# Fitting a helical minibinder to an archaeal protein surface

A binder at this site has to cover a hydrophobic patch while accommodating the charged side chains and exposed loop backbone around it. Burying nonpolar surface is generally favorable, but polar groups that lose their water need new partners. The target is an archaeal protein-glutamate methylesterase/protein-glutamine glutaminase, possibly a single domain of it, and the binder is a 79-residue minibinder that meets it with two helices.

Target sequence: MTKTVMVVDDVPDVLTSIVQILDANRYKTIKAKDGQECLEELKVEIPDVILLDIMMPGLTTQEILDNIDRDRRLAEVKIIFMTAIHLLEAEERGLLASQRVVGFIEKPFSIKRMLDAIEKNT

Starting binder: SPQEERLEKLEAEIIYVLWWMAELVEQGPEGKKLAKELGAMLYDNFMKALKKLTETEDIARRAKELGKKMKKRIEEILA

The two are predicted to dock like this:
Amino acid sequence: MTKTVMVVDDVPDVLTSIVQILDANRYKTIKAKDGQECLEELKVEIPDVILLDIMMPGLTTQEILDNIDRDRRLAEVKIIFMTAIHLLEAEERGLLASQRVVGFIEKPFSIKRMLDAIEKNT
Amino acid sequence: SPQEERLEKLEAEIIYVLWWMAELVEQGPEGKKLAKELGAMLYDNFMKALKKLTETEDIARRAKELGKKMKKRIEEILA
Repeated sequence: MTKTVMVVDDVPDVLTSIVQILDANRYKTIKAKDGQECLEELKVEIPDVILLDIMMPGLTTQEILDNIDRDRRLAEVKIIFMTAIHLLEAEERGLLASQRVVGFIEKPFSIKRMLDAIEKNT
Repeated sequence: SPQEERLEKLEAEIIYVLWWMAELVEQGPEGKKLAKELGAMLYDNFMKALKKLTETEDIARRAKELGKKMKKRIEEILA
């Protein structure tokens, strides 16, 4: 069964590159340029995992998590964070306490690290 | 300045995609095909973004230098 990965990143060329790489690795992809678009796409289609950038303008990461947590349709959705900032800041904000957060990938990351994280959690 | 921050962000983004291209080429012919597609997209999109960075002569000069380095690196990876 084909697994679906949502990718949320505000940098268009990085987002497109990740989507093309995931498509080539037999994943179905959903892309979103920011948190608002992420939540809108989740009303239409439910992914198995979300690759979520945590340094985007607009909705905070906690606001995105809270919206996902309120929606019973999304109960099984897992989150892998992608970030250029250190794990310590995410931990201090409580972002790693959520059980749906199953991975954390620091930028820059290799294709292998990204694919390994996704496969482990789908 | 906003353009200074944008230039720094673009440089980091360019380095990201160049690293992925190099990794893809090492995977063999199918990886190289995808790397060519990413390289074409990268060049077109980043060159357009870099050309908009003209706030000061220093920013414009650094953007031109980054574009030249990116083009050279893409050619080296895909050679």

All structures and effects on binding described here come from computational prediction, not from laboratory measurement. Each variant is made from the best design so far and compared with it.

## The hydrophobic patch and its acidic border

With N45M, the binder is predicted to grip the target far less well. Asn45, on binder helix 2, lies against the target's Asp13 and hydrogen-bonds to it. Methionine is longer and has no hydrogen-bond donor, which may explain the loss, although the variant cannot be placed reliably on the target.

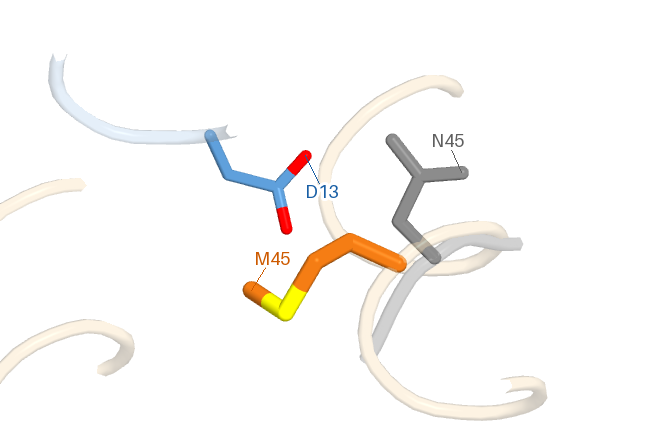
N45M is overlaid on the earlier pose near target Asp13, with the old side chain gray, the new one orange and target residues blue. Only one of the repeated predictions is pictured each time, with dashes for its possible hydrogen bonds; some don't hold up in repeat predictions, and the text doesn't count them.

For L24Y, the computed verdict is a loss. Leu24, on binder helix 1, rests against the target's Ile111, pairing two aliphatic side chains. The new binding geometry is uncertain, but a larger, rigid ring with a polar tip plausibly fits less well.

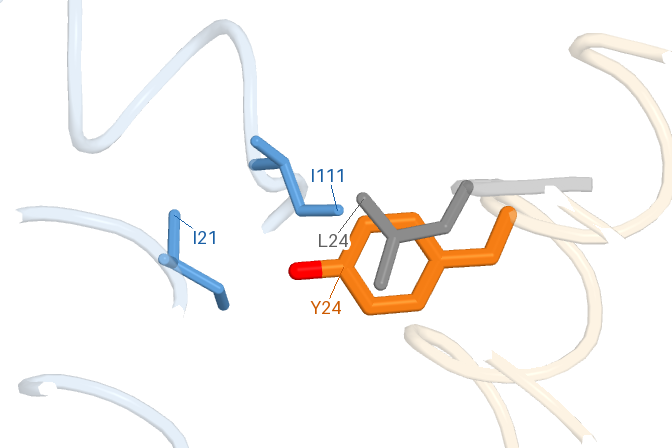
L24Y is shown with target Ile21 and Ile111.

The binder is changed by E23D, and predicted binding is impaired. Glu23, on binder helix 1, touches the target's Ile111 and hydrogen-bonds to the backbone of Ile111 and Lys112. Aspartate keeps the charge but is one carbon shorter. It may struggle to reach, though there is no dependable structure to confirm this.

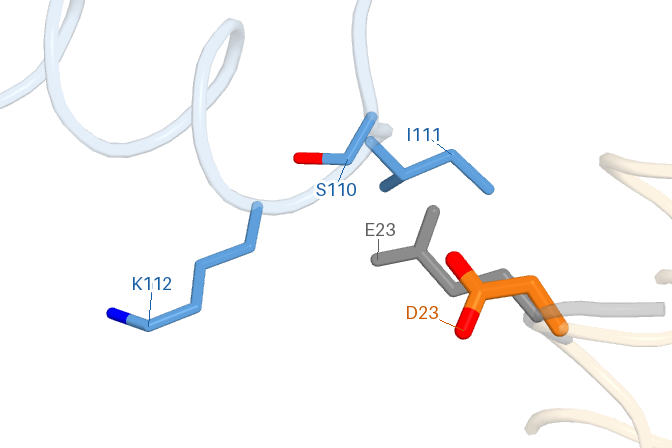
E23D appears beside target Ser110, Ile111 and Lys112.

The expected effect of L34Y on affinity is detrimental. Leu34, on binder helix 2, covers the target's Ile21. Tyrosine may be too bulky for this hydrophobic contact, but its own contacts remain unresolved.

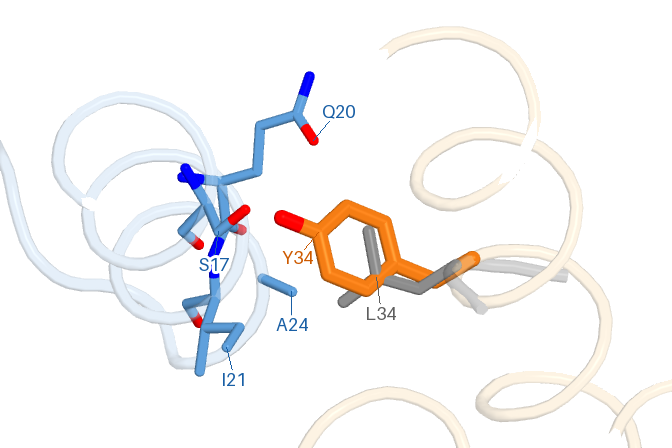
L34Y is laid onto the earlier pose beside target Ser17, Gln20, Ile21 and Ala24.

Variant K9A, modelled against the target, shows a loss in affinity. Lys9, on binder helix 1, forms a salt bridge with the target's Asp10. The model gives no trustworthy arrangement for the mutant, but removing a positive charge near an acidic loop is a plausible cost.

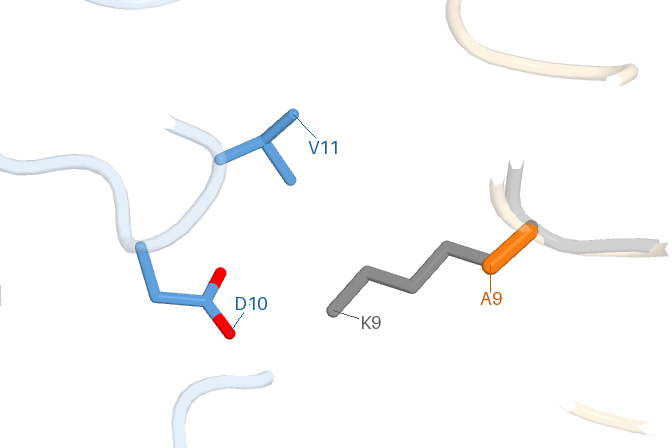
K9A is superimposed on the earlier pose near target Asp10 and Val11.

The N45R mutant is expected to bind less avidly than the best design so far. Arginine could in principle replace the binder asparagine's hydrogen bond to target Asp13 with a salt bridge, yet no clear binding mode emerges. Together with the methionine result, this suggests that long side chains fit poorly here.

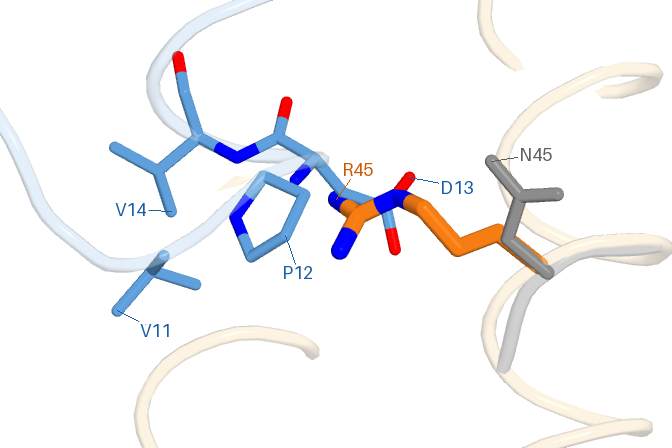
N45R is placed on the earlier pose with target Val11, Pro12, Asp13 and Val14.

With W20F, the binder's predicted grip weakens. Trp20, on binder helix 1, nestles among the target's Val14, Ser17, Ile18, Ile21, Phe109 and Ile111, and hydrogen-bonds to the Phe109 backbone. Phenylalanine is smaller and lacks the indole NH, so both packing and bonding probably suffer, although its placement is uncertain.

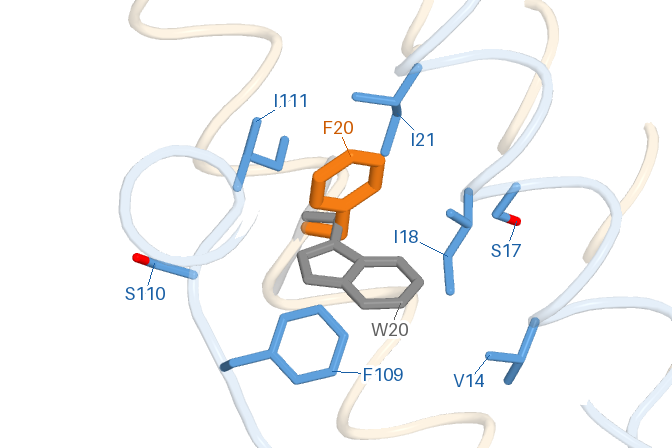
W20F is overlaid on the earlier pose among target Val14, Ser17, Ile18, Ile21, Phe109, Ser110 and Ile111.

For L24K, the modelled verdict is a large loss. The mutation puts a charge where the binder's leucine meets target Ile111, and the resulting complex is poorly defined. Since tyrosine also loses here, the position appears to prefer a moderately sized, nonpolar side chain. The starting binder remains the best design so far.

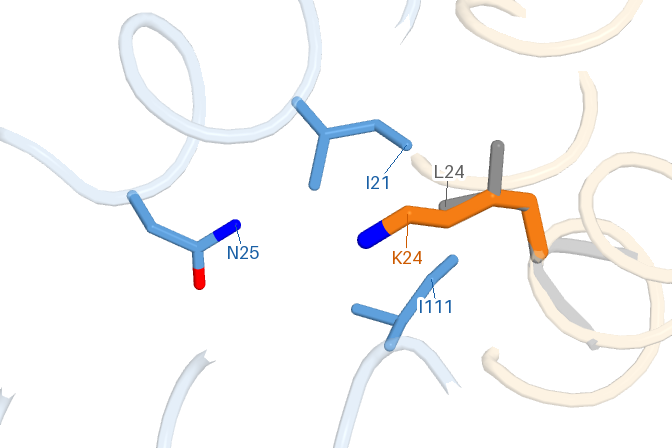
L24K is set on the earlier pose near target Ile21, Asn25 and Ile111.

## The target loop around Pro108

The binder is changed by Y16Q, and a large enhancement of predicted binding follows. Tyr16, on binder helix 1, leans on the target's Pro108. Gln16 keeps that contact, also touches Phe109 and hydrogen-bonds to its backbone. A flexible amide seems well suited to satisfying this loop's exposed main chain. Elsewhere, binder Trp20 gains a contact with target Ser110, while binder Leu38 loses one with target Gln20. Y16Q is carried forward.

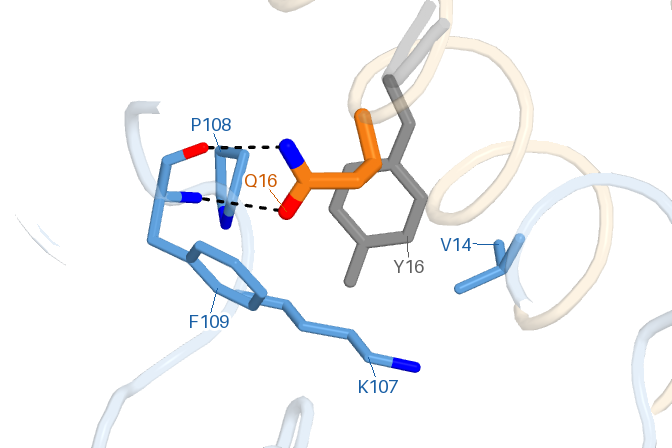
Y16Q is shown with target Val14, Lys107, Pro108 and Phe109.

## Around target Asp10 and Asp13

The computed effect of F46Q on affinity is strongly beneficial. Phe46, on binder helix 2, makes no consistent contact with the target, whereas Gln46 hydrogen-bonds to target Asp13. The gain probably comes from giving that carboxylate another donor alongside the binder's Asn45. F46Q joins Y16Q in the best design so far.

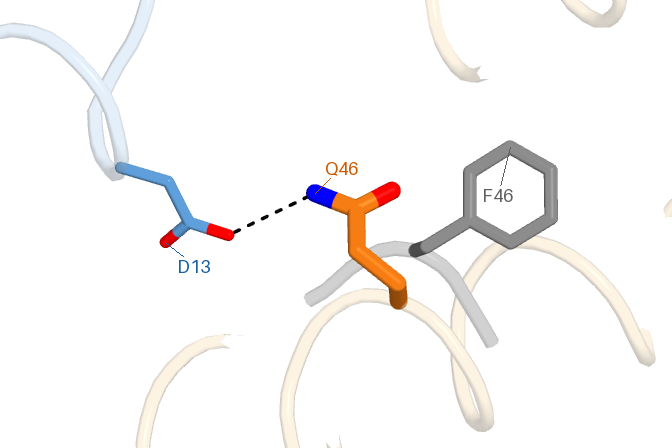
F46Q appears beside target Asp13.

Variant K9R shows essentially no change in predicted affinity. The binder's salt bridge to target Asp10 disappears, and Arg9 finds no lasting partner. Given the earlier loss with alanine, nearby positive charge may matter more than that particular bridge. Lys9 stays.

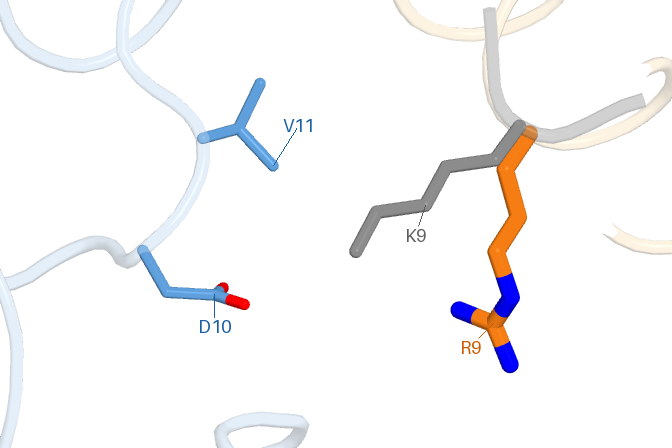
K9R is drawn with target Asp10 and Val11.

The M41I mutant is predicted to bind less avidly than the best design so far. Met41, on binder helix 2, lies across the target's Asp13 and Thr16, while Ile41 only grazes those residues and Gln20. The shorter, branched side chain apparently lacks the reach, and a regained contact between binder Leu38 and target Gln20 does not compensate.

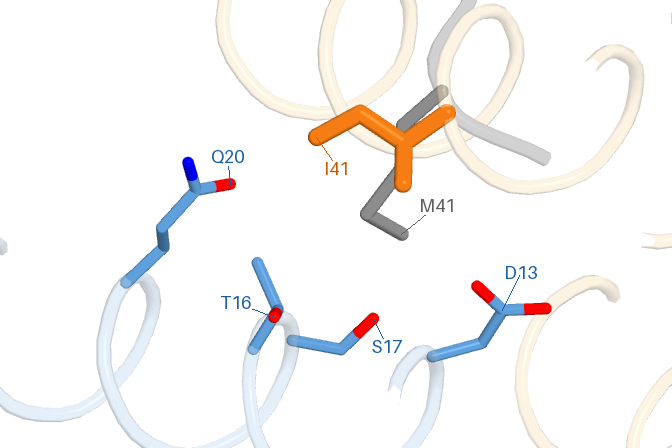
M41I is shown near target Asp13, Thr16, Ser17 and Gln20.

With N45D, the binder is expected to grip the target about as well as before. Asp45 still lies against target Asp13, but the hydrogen bond gives way to a close approach of two negative charges. These contacts alone do not explain the tolerance. Aspartate does preserve asparagine's size, unlike methionine or arginine, and the binder's Gln46 may now cushion the loss. Asn45 is retained.

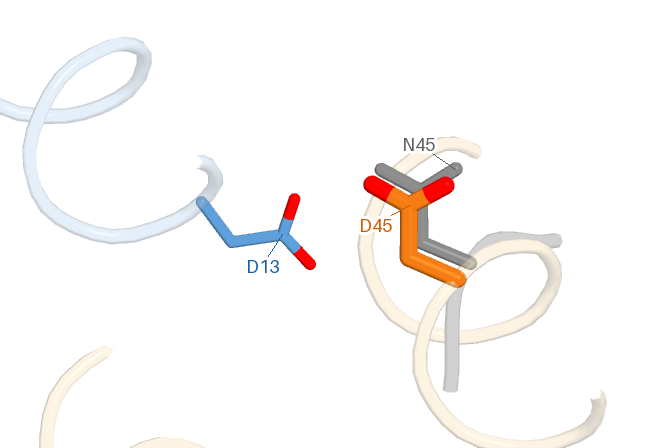
N45D appears next to target Asp13.

## The target backbone at Ile111 and Lys112

For E23D, now made alongside Y16Q and F46Q, the predicted verdict is neutral. The binder's Asp23 keeps the contact and backbone hydrogen bond with target Ile111, but gives up glutamate's Ser110 contact and its bond to the Lys112 backbone. The same mutation is harmful in the starting binder, so the added hydrogen bonds elsewhere may make the interface more forgiving. Glu23 stays.

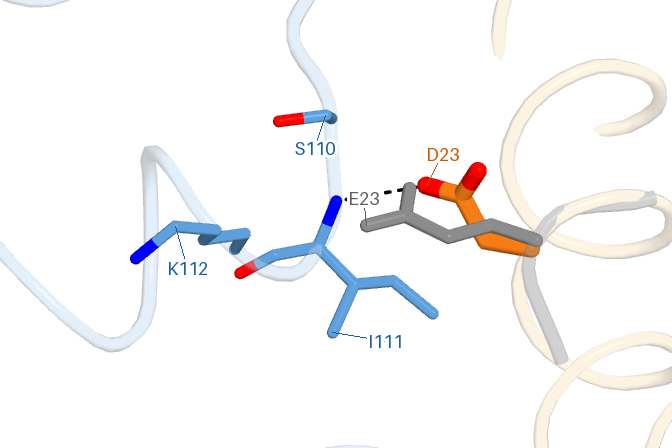
E23D is drawn with target Ser110, Ile111 and Lys112.

## The surface from target Val11 to Asp13

The binder is changed by E13T, and modelled binding is enhanced. At this position on binder helix 1, both glutamate and threonine touch the target's Val11, so the contacts offer no clear explanation. Removing a negative charge near target Asp10 and Asp13 may reduce repulsion, and threonine's methyl group may suit the valine. E13T is carried forward.

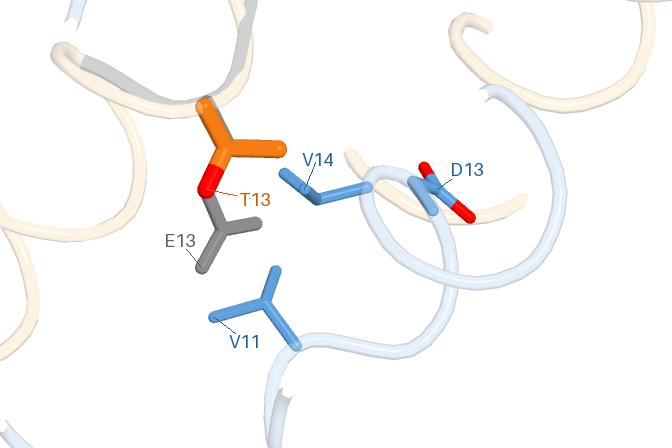
E13T is shown with target Val11, Asp13 and Val14.

No appreciable effect on affinity is expected from L42V. Leu42, on binder helix 2, only brushes the target's Asp13, and valine does the same. There seems to be little contact to gain or lose by this shortening, and Leu42 is kept.

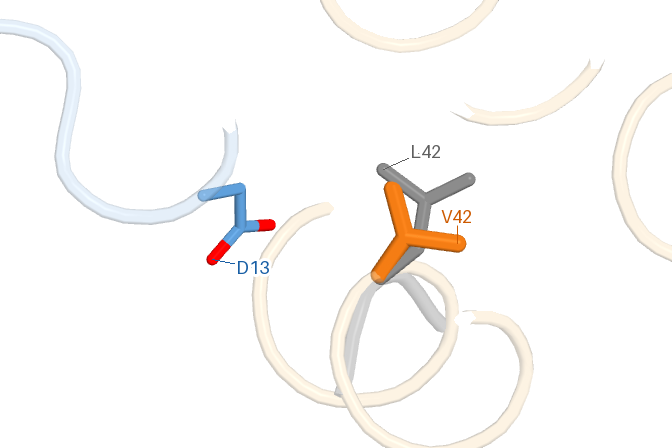
L42V appears near target Asp13.

## The interface as a whole

The best design overall combines E13T, Y16Q and F46Q. It is predicted to bind far better than the starting binder, and its interface is modelled with confidence.

Final binder: SPQEERLEKLEATIIQVLWWMAELVEQGPEGKKLAKELGAMLYDNQMKALKKLTETEDIARRAKELGKKMKKRIEEILA

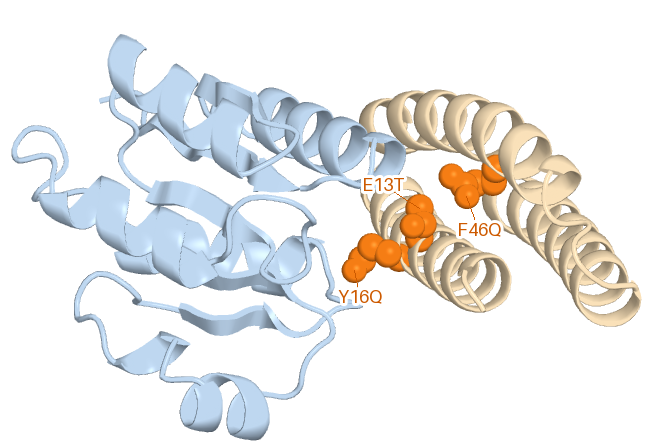
The whole final complex shows the target in pale blue and the binder in pale orange, with the side chains changed by E13T, Y16Q and F46Q as orange spheres.

The predictions favor a hydrophobic center bordered by well-placed hydrogen bonds. At the center, binder Trp20 covers the patch and bonds to the target's Phe109 backbone, while binder leucines 24 and 34 meet target Ile111 and Ile21, respectively. Along the target's Pro108 loop, the binder's Ile15 and Trp19 add packing, though neither is varied here. The target backbone in this region is best served by glutamine at binder position 16 and a carboxylate at 23, where glutamate is the safer choice.

On the acidic side, the predictions favor a positive residue at binder position 9, a small neutral threonine at 13, methionine's reach at 41, a compact polar side chain at 45 and an amide donor to target Asp13 at 46. They argue against shrinking the binder's Trp20, placing tyrosine at 24 or 34, putting lysine at 24, trimming Lys9 to alanine, shortening Met41 to isoleucine or introducing a long side chain at 45.